The target is pyridoxamine 5'-phosphate oxidase from Micrococcaceae, modelled with the sequence: MINQPPVSGTQVLTADRCWGFLREATVGRLAFVLNGKPEIYPVNFVVDHGSMVFRTANGRKLLALADGGEVAFEADGTTNAGAAAWSVIVKGRAVAISRTDDLLDTVFLPLHPWENGTKERFVRVTPETITGRLFSVAGLAAWQPPLDSATRAGAE

The starting design is a 67-residue minibinder with the sequence: MSEDAVDHIVLGGIILREQYEAGIIPSLDDLVAEVRKWFSDDGYDKTPEQLAVQRALIAKFRRRFGQ

Computed backbone of the complex, before any changes:
Amino acid sequence: MINQPPVSGTQVLTADRCWGFLREATVGRLAFVLNGKPEIYPVNFVVDHGSMVFRTANGRKLLALADGGEVAFEADGTTNAGAAAWSVIVKGRAVAISRTDDLLDTVFLPLHPWENGTKERFVRVTPETITGRLFSVAGLAAWQPPLDSATRAGAE
Amino acid sequence: MSEDAVDHIVLGGIILREQYEAGIIPSLDDLVAEVRKWFSDDGYDKTPEQLAVQRALIAKFRRRFGQ
Repeated sequence: MINQPPVSGTQVLTADRCWGFLREATVGRLAFVLNGKPEIYPVNFVVDHGSMVFRTANGRKLLALADGGEVAFEADGTTNAGAAAWSVIVKGRAVAISRTDDLLDTVFLPLHPWENGTKERFVRVTPETITGRLFSVAGLAAWQPPLDSATRAGAE
Repeated sequence: MSEDAVDHIVLGGIILREQYEAGIIPSLDDLVAEVRKWFSDDGYDKTPEQLAVQRALIAKFRRRFGQ
């Protein structure tokens, strides 16, 4: 165990910790600008060598507006048995994966295709910045049963 | 090879990879054999493009799962 203090308030994450949390997550939110208006969609994603890959039916729409356009991506979750929460934001560019050899590489990503041959695009977000925060969720993990049921029943 | 044909191959490859990881396909040699069966049911020789994709996928499986 690293000798680090407990989470108190908000802590800024290093890039390595940001990527570590992203590898544990499966759902995030992708944001971009469409006709001057913000758009946001949930995506199932995986981390792949310092980038993020997801399948989306919206990939054609994203590409038609800004091929290689700027996007923001956010994922969040909890850690420390719910006592802390993290949030990571990646900003970068989104491009469709279109070369045959690159498409064959997606065979190994844990992204299950939608059934019935739905035509979806694999999209890669190449990061330009990654930032994250870890903050205390006071009170959420404060309540726990004192002990397991057997011990509690005997002591009470 | 059309974009649609490559999409079919990727989806089939994902299915084979999942079957291998689940133990339904019990060895890397069996996984490779399944890929080699692709394009065989039409009774014609494989095209150069089909062979190239098949070889590329086999090489990627061997690299990822090879011992």

The site spans a target helix from T100 to F108, the following loop through H112 and P113, and a strand bearing R121 and F122. The binder's first helix reaches across all of these, while its third helix lies against the hydrophobic L104, V107 and F108 and the acidic D101 and D105 of the target helix. All structures and effects on binding described here are computed predictions, not laboratory measurements. Each mutant is compared with the baseline, the best design up to that point.

Affinity following I to L at position 14 and E to F at position 18 is predicted to fall sharply. In the starting design, I14 rests on target V107 and P113, and E18 hydrogen bonds to target H112. The mutant cannot be placed reliably on the target, so its contacts are unknown, and neither mutation can be blamed individually.

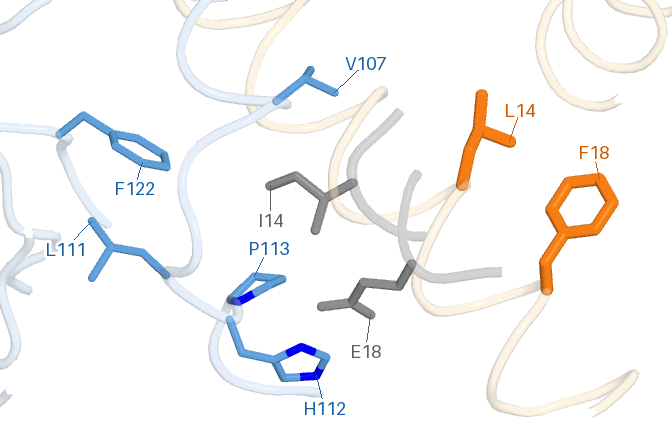
I to L at position 14 and E to F at position 18, overlaid on the baseline pose, with old side chains gray, new ones orange, and target V107, H112 and P113 blue. In every panel, a dashed line is a polar contact in that particular model; the text follows the consensus of the predictions, so the two can differ.

With E to M at position 18 and K to R at position 60, the binder is expected to bind far worse. The baseline's E18 bonds to target H112, and its K60 forms salt bridges with target D101 and D105. Arginine conserves the positive charge, but no dependable pose emerges to show which mutation does the damage.

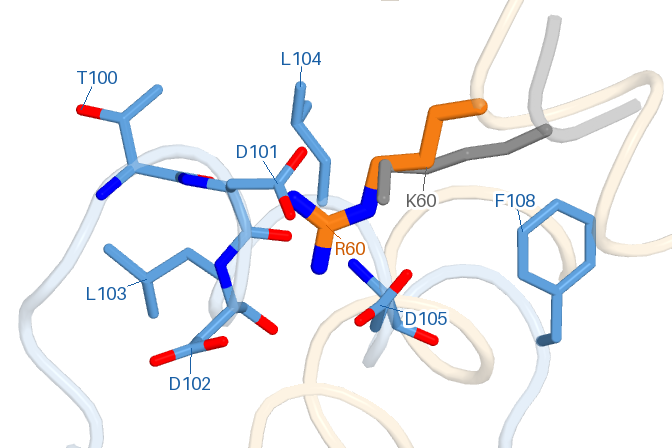
K to R at position 60, overlaid on the baseline pose near target D101, L104, D105 and F108.

L to N at position 11 improves predicted binding. Leucine only packs against target P113, whereas asparagine keeps that contact and adds a hydrogen bond to target R55. A small polar amide probably suits this spot because polar partners lie within reach. N11 is carried into the new baseline.

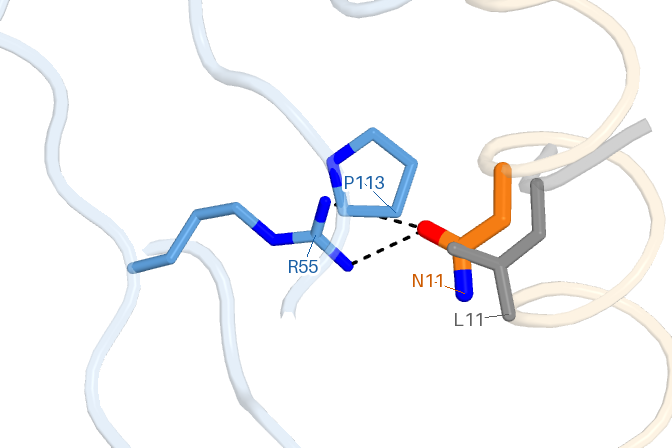
L to N at position 11, with target R55 and P113.

Modelled affinity after I to M at position 14 is roughly maintained. The longer, flexible methionine keeps target V107 and P113 and also reaches T106, W114 and F122. Meanwhile, binder N11 switches its hydrogen bond from target R55 to the W114 backbone, and binder R17 and F65 lose their packing on target F108. These changes may offset one another, and the baseline keeps isoleucine.

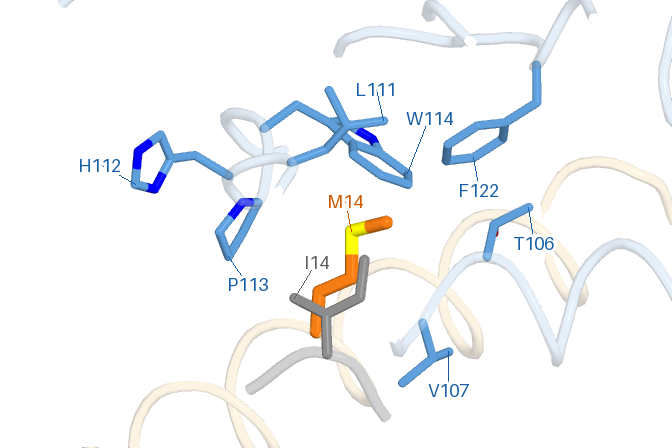
I to M at position 14, among target T106, V107, P113, W114 and F122.

With I to L at position 14 alone, the binder is expected to bind about as well as the baseline. Leucine adds target W114 to the existing V107 and P113 contacts, and binder R17 gains a bond to the backbone of target L111. Binder N11 again trades target R55 for W114, and the same packing on F108 is lost. The baseline stands, but this tolerance casts suspicion on F18, or on the combination, in the first mutant.

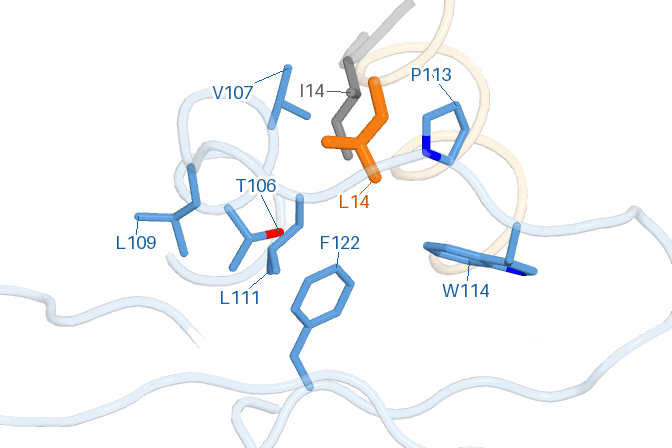
I to L at position 14, beside target V107, P113 and W114.

I to K at position 9 weakens predicted binding. Isoleucine only grazes target L104, and lysine makes no lasting contact, so the interface does not explain the decline. An effect on the binder's own packing is possible, and I9 is retained.

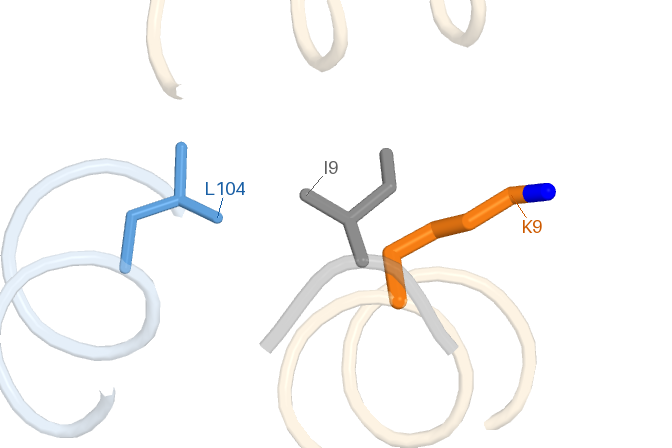
I to K at position 9, with target L104.

Computed affinity following I to M at position 14 and I to R at position 15 increases. Methionine again extends to target T106, W114 and F122, binder N11 moves from target R55 to the W114 backbone, and binder R17 adds the backbone of target L111. Binder L57 and F65 lose packing on the target helix. Since M14 alone is neutral on the same baseline, the gain appears to need R15, by itself or with methionine. The contacts do not show why, as arginine, like isoleucine, merely brushes target P113. Both mutations enter the baseline.

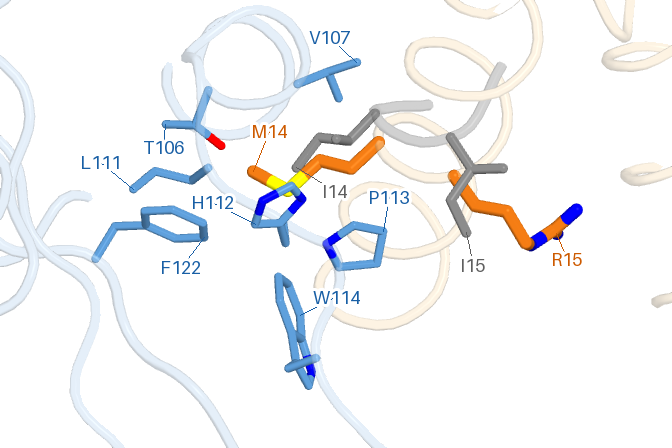
I to M at position 14 and I to R at position 15, with target V107, P113, W114 and F122.

With V to A at position 6 and R to Q at position 17, the binder is expected to bind far worse, and its placement becomes uncertain. In the baseline, V6 sits against target T100 and L103, while R17 hydrogen bonds to the target backbone at V107, L109 and L111. Alanine offers less packing surface, and glutamine has less reach and no charge. Either loss could be responsible, and neither mutation is kept.

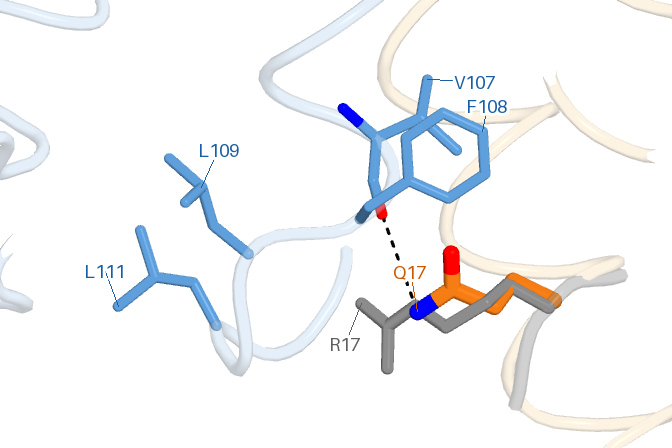
R to Q at position 17, beside target V107, F108, L109 and L111.

D to L at position 4 together with D to P at position 7 weakens modelled binding. Leucine gives up the salt bridge from D4 to target K119, and proline, like D7, hardly meets the target. New contacts from binder V10 to target V107 and from binder N11 to target R55 do not compensate. The lost charge pair or the strain of proline in a helix may be the cause, and the baseline is unchanged.

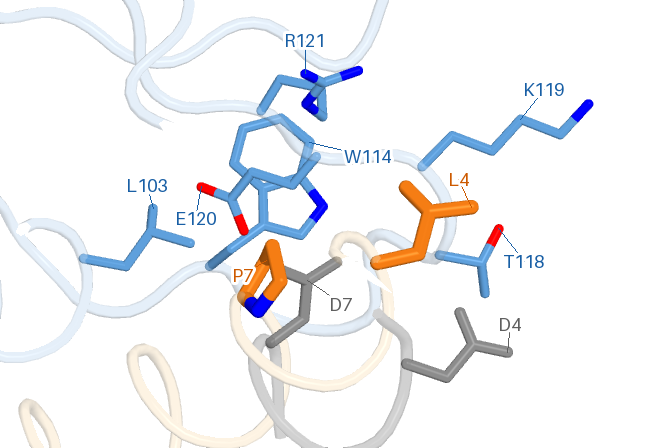
D to L at position 4 and D to P at position 7, near target L103, K119, E120 and R121.

Affinity after A to W at position 56 is predicted to drop steeply. Alanine lies just at the edge of target L104, and the tryptophan mutant yields no trustworthy complex. There may be too little room for an indole ring beside the target helix, so A56 stays.

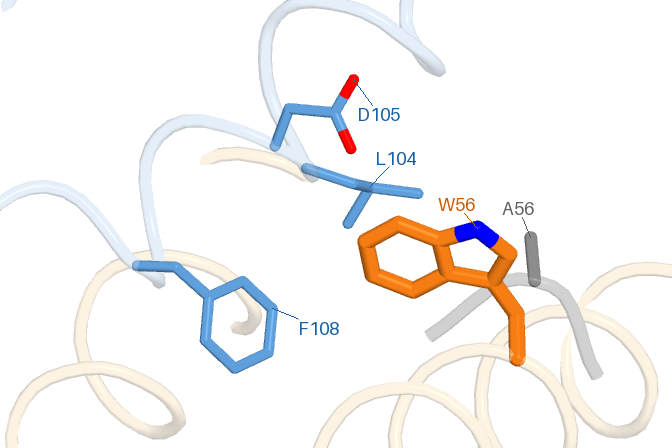
A to W at position 56, with target L104, D105 and F108.

With N to Q at position 11, the binder is expected to bind worse. Asparagine packs against target P113 and W114 and bonds to the W114 backbone, whereas glutamine only skims target R55, P113 and N116. Binder M14 also loses target T106, and binder R17 its bond to target L111. The amide is the same in both residues, so the extra methylene probably puts it out of register. N11 is retained.

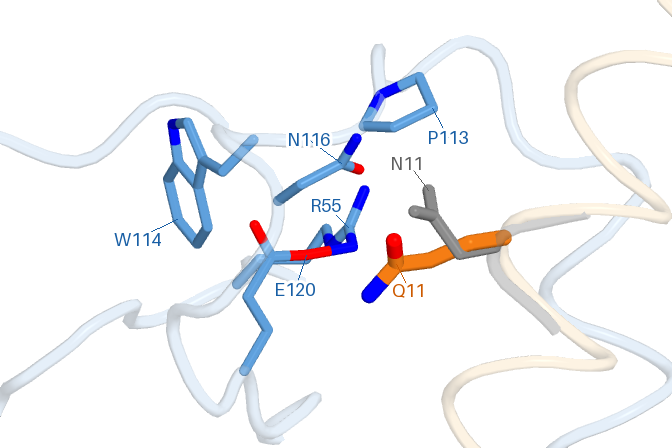
N to Q at position 11, among target R55, P113, W114 and N116.

E to I at position 18 has little effect on predicted binding. Isoleucine keeps the contact with target P113 but gives up glutamate's packing and hydrogen bond with H112. That bond thus appears dispensable here, and its loss alone is an unlikely explanation for the earlier mutants carrying F18 or M18. The baseline keeps glutamate.

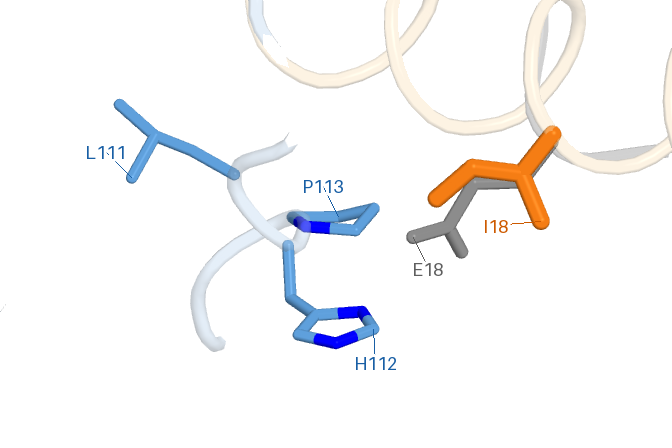
E to I at position 18, beside target L111, H112 and P113.

Computed affinity following I to H at position 9 and F to L at position 61 decreases greatly. The baseline's F61 lies against target V107 and F108, while its I9 is marginal to the interface. Losing the aromatic ring could matter, but lysine has already shown position 9 to be sensitive. The mutant has no reliable pose to help separate these effects, and it is set aside.

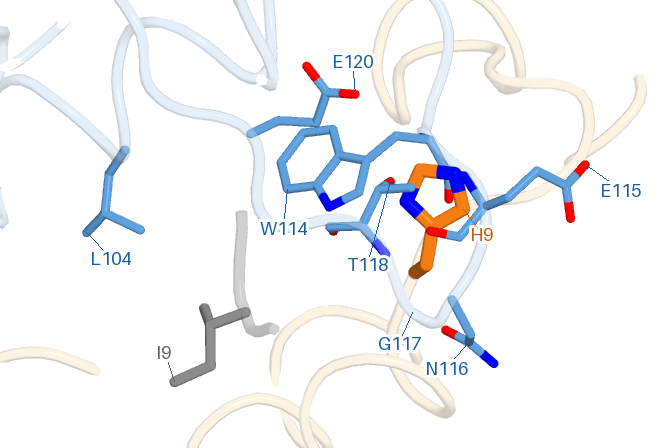
I to H at position 9, overlaid on the baseline pose with target L104, W114, N116 and E120.

With D to L at position 7, the binder is expected to bind better. Aspartate only grazes target W114, E120 and R121, whereas leucine settles against R121 and F122. Binder V10 also gains target V107, although binder M14 loses target T106. Despite the nearby charges, this spot seems to reward nonpolar packing, which a phenylalanine and the aliphatic stem of an arginine can both provide. L7 joins the baseline.

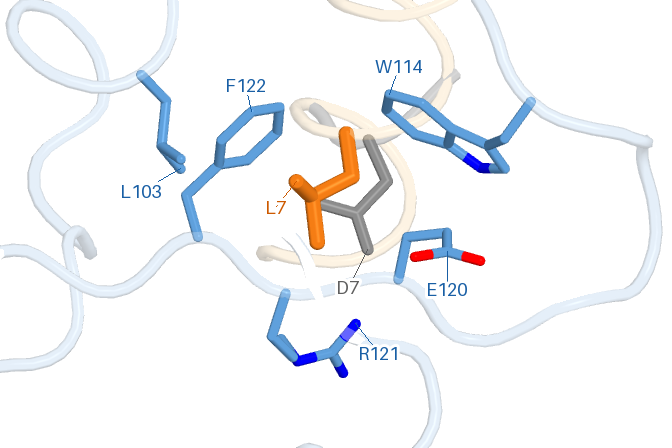
D to L at position 7, among target W114, E120, R121 and F122.

F to M at position 65 leaves modelled binding essentially unchanged. Methionine packs against target F108, which phenylalanine scarcely reaches in this baseline, and binder R64 gains a salt bridge to target D105. Binder R17, however, stops packing on target V107. The added contacts bring no evident net benefit, and F65 remains.

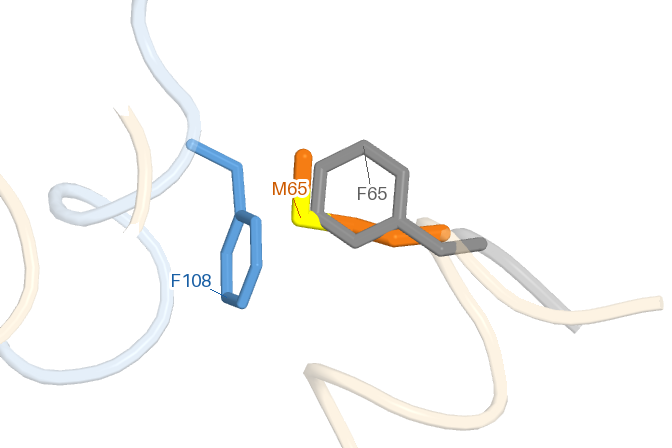
F to M at position 65, with target F108.

Predicted affinity after I to Y at position 25 is about the same. This position lies in a binder loop, and neither side chain holds a contact with the target, which is consistent with the neutral result. Binder F61 loses its contact with target V107 at no apparent cost. The mutation is not carried forward.

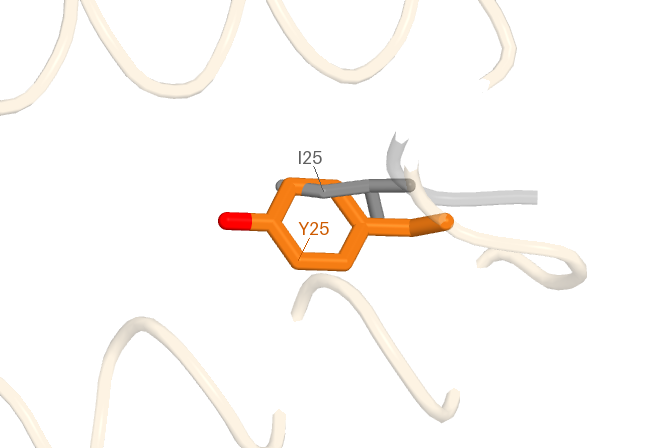
I to Y at position 25, with no target residue close enough to be drawn.

With V to F at position 6, the binder is expected to bind far worse. Phenylalanine keeps valine's contacts with target T100 and L103 and adds L104, but binder V10, a turn along the helix, loses target L104, V107 and W114. The large ring probably props the helix away from the surface, gaining local contact at its neighbour's expense. Valine is retained.

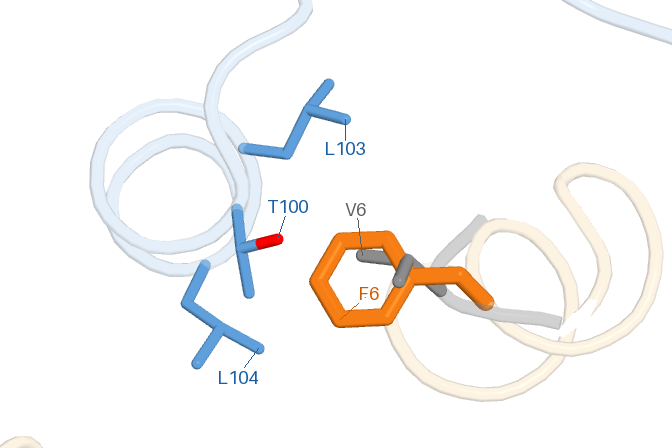
V to F at position 6, beside target T100, L103 and L104.

K to F at position 60 greatly weakens predicted binding. Both side chains pack against target L104 and F108, but only lysine forms salt bridges with target D101 and D105. Leaving those acids beside a nonpolar ring is the likely cost, and K60 stays.

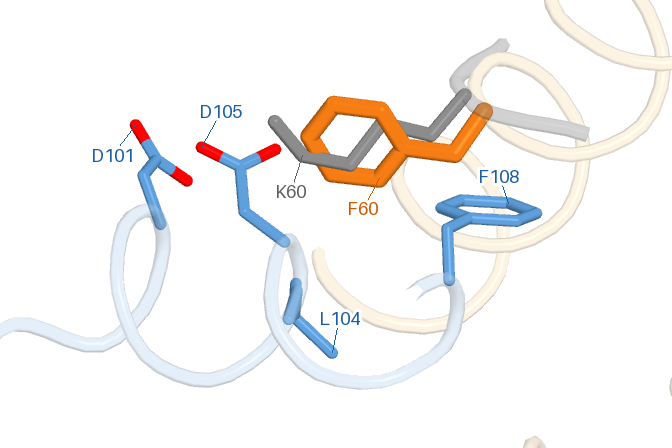
K to F at position 60, with target D101, L104, D105 and F108.

The best design overall combines D to L at position 7, L to N at position 11, I to M at position 14 and I to R at position 15. It has a confidently modelled interface and is predicted to bind far better than the start.

Its sequence is: MSEDAVLHIVNGGMRLREQYEAGIIPSLDDLVAEVRKWFSDDGYDKTPEQLAVQRALIAKFRRRFGQ

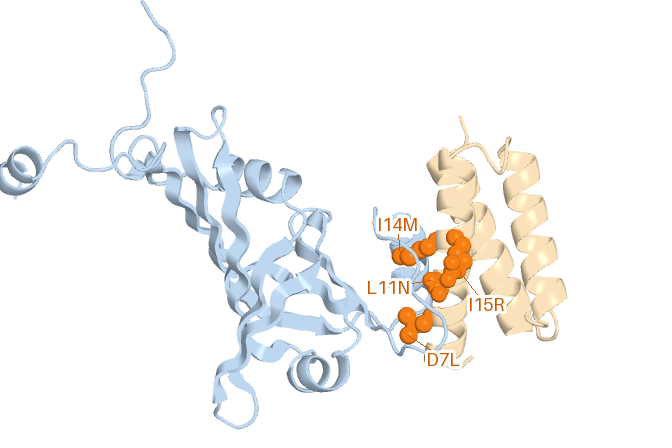
The final complex, with the target pale blue, the binder pale orange, and side chains that differ from the start as orange spheres.

For this target, the predictions favor a first helix with a closely fitted hydrophobic face: a compact valine at position 6 against target T100 and L103, leucine at position 7 against target R121 and F122, and binder V10 and M14 over target V107 and W114. Isoleucine, leucine and methionine perform similarly at position 14 when exchanged alone. Along the target loop, the favored side chains are polar and bond to the backbone, with a short amide at position 11 meeting target W114 and arginine at position 17 meeting target V107, L109 and L111. Arginine is also favored at position 15 alongside M14, and in the final model it too bonds to the W114 backbone. Position 18 accepts glutamate or isoleucine.

Charges are matched on either side of this face, with binder E3 and D4 pairing with the basic patch at target K119 and R121, and binder K60 with target D101 and D105. On the third helix, binder V53, L57, F61 and R64 cover the strip formed by target L104, V107 and F108. The predictions argue most directly against bulky rings at positions 6 and 56, a nonpolar ring in place of K60, a longer amide at position 11 and lysine at position 9. Proline at position 7 and replacement of binder D4, R17 or F61 also look unfavorable, although that evidence comes only from paired mutations.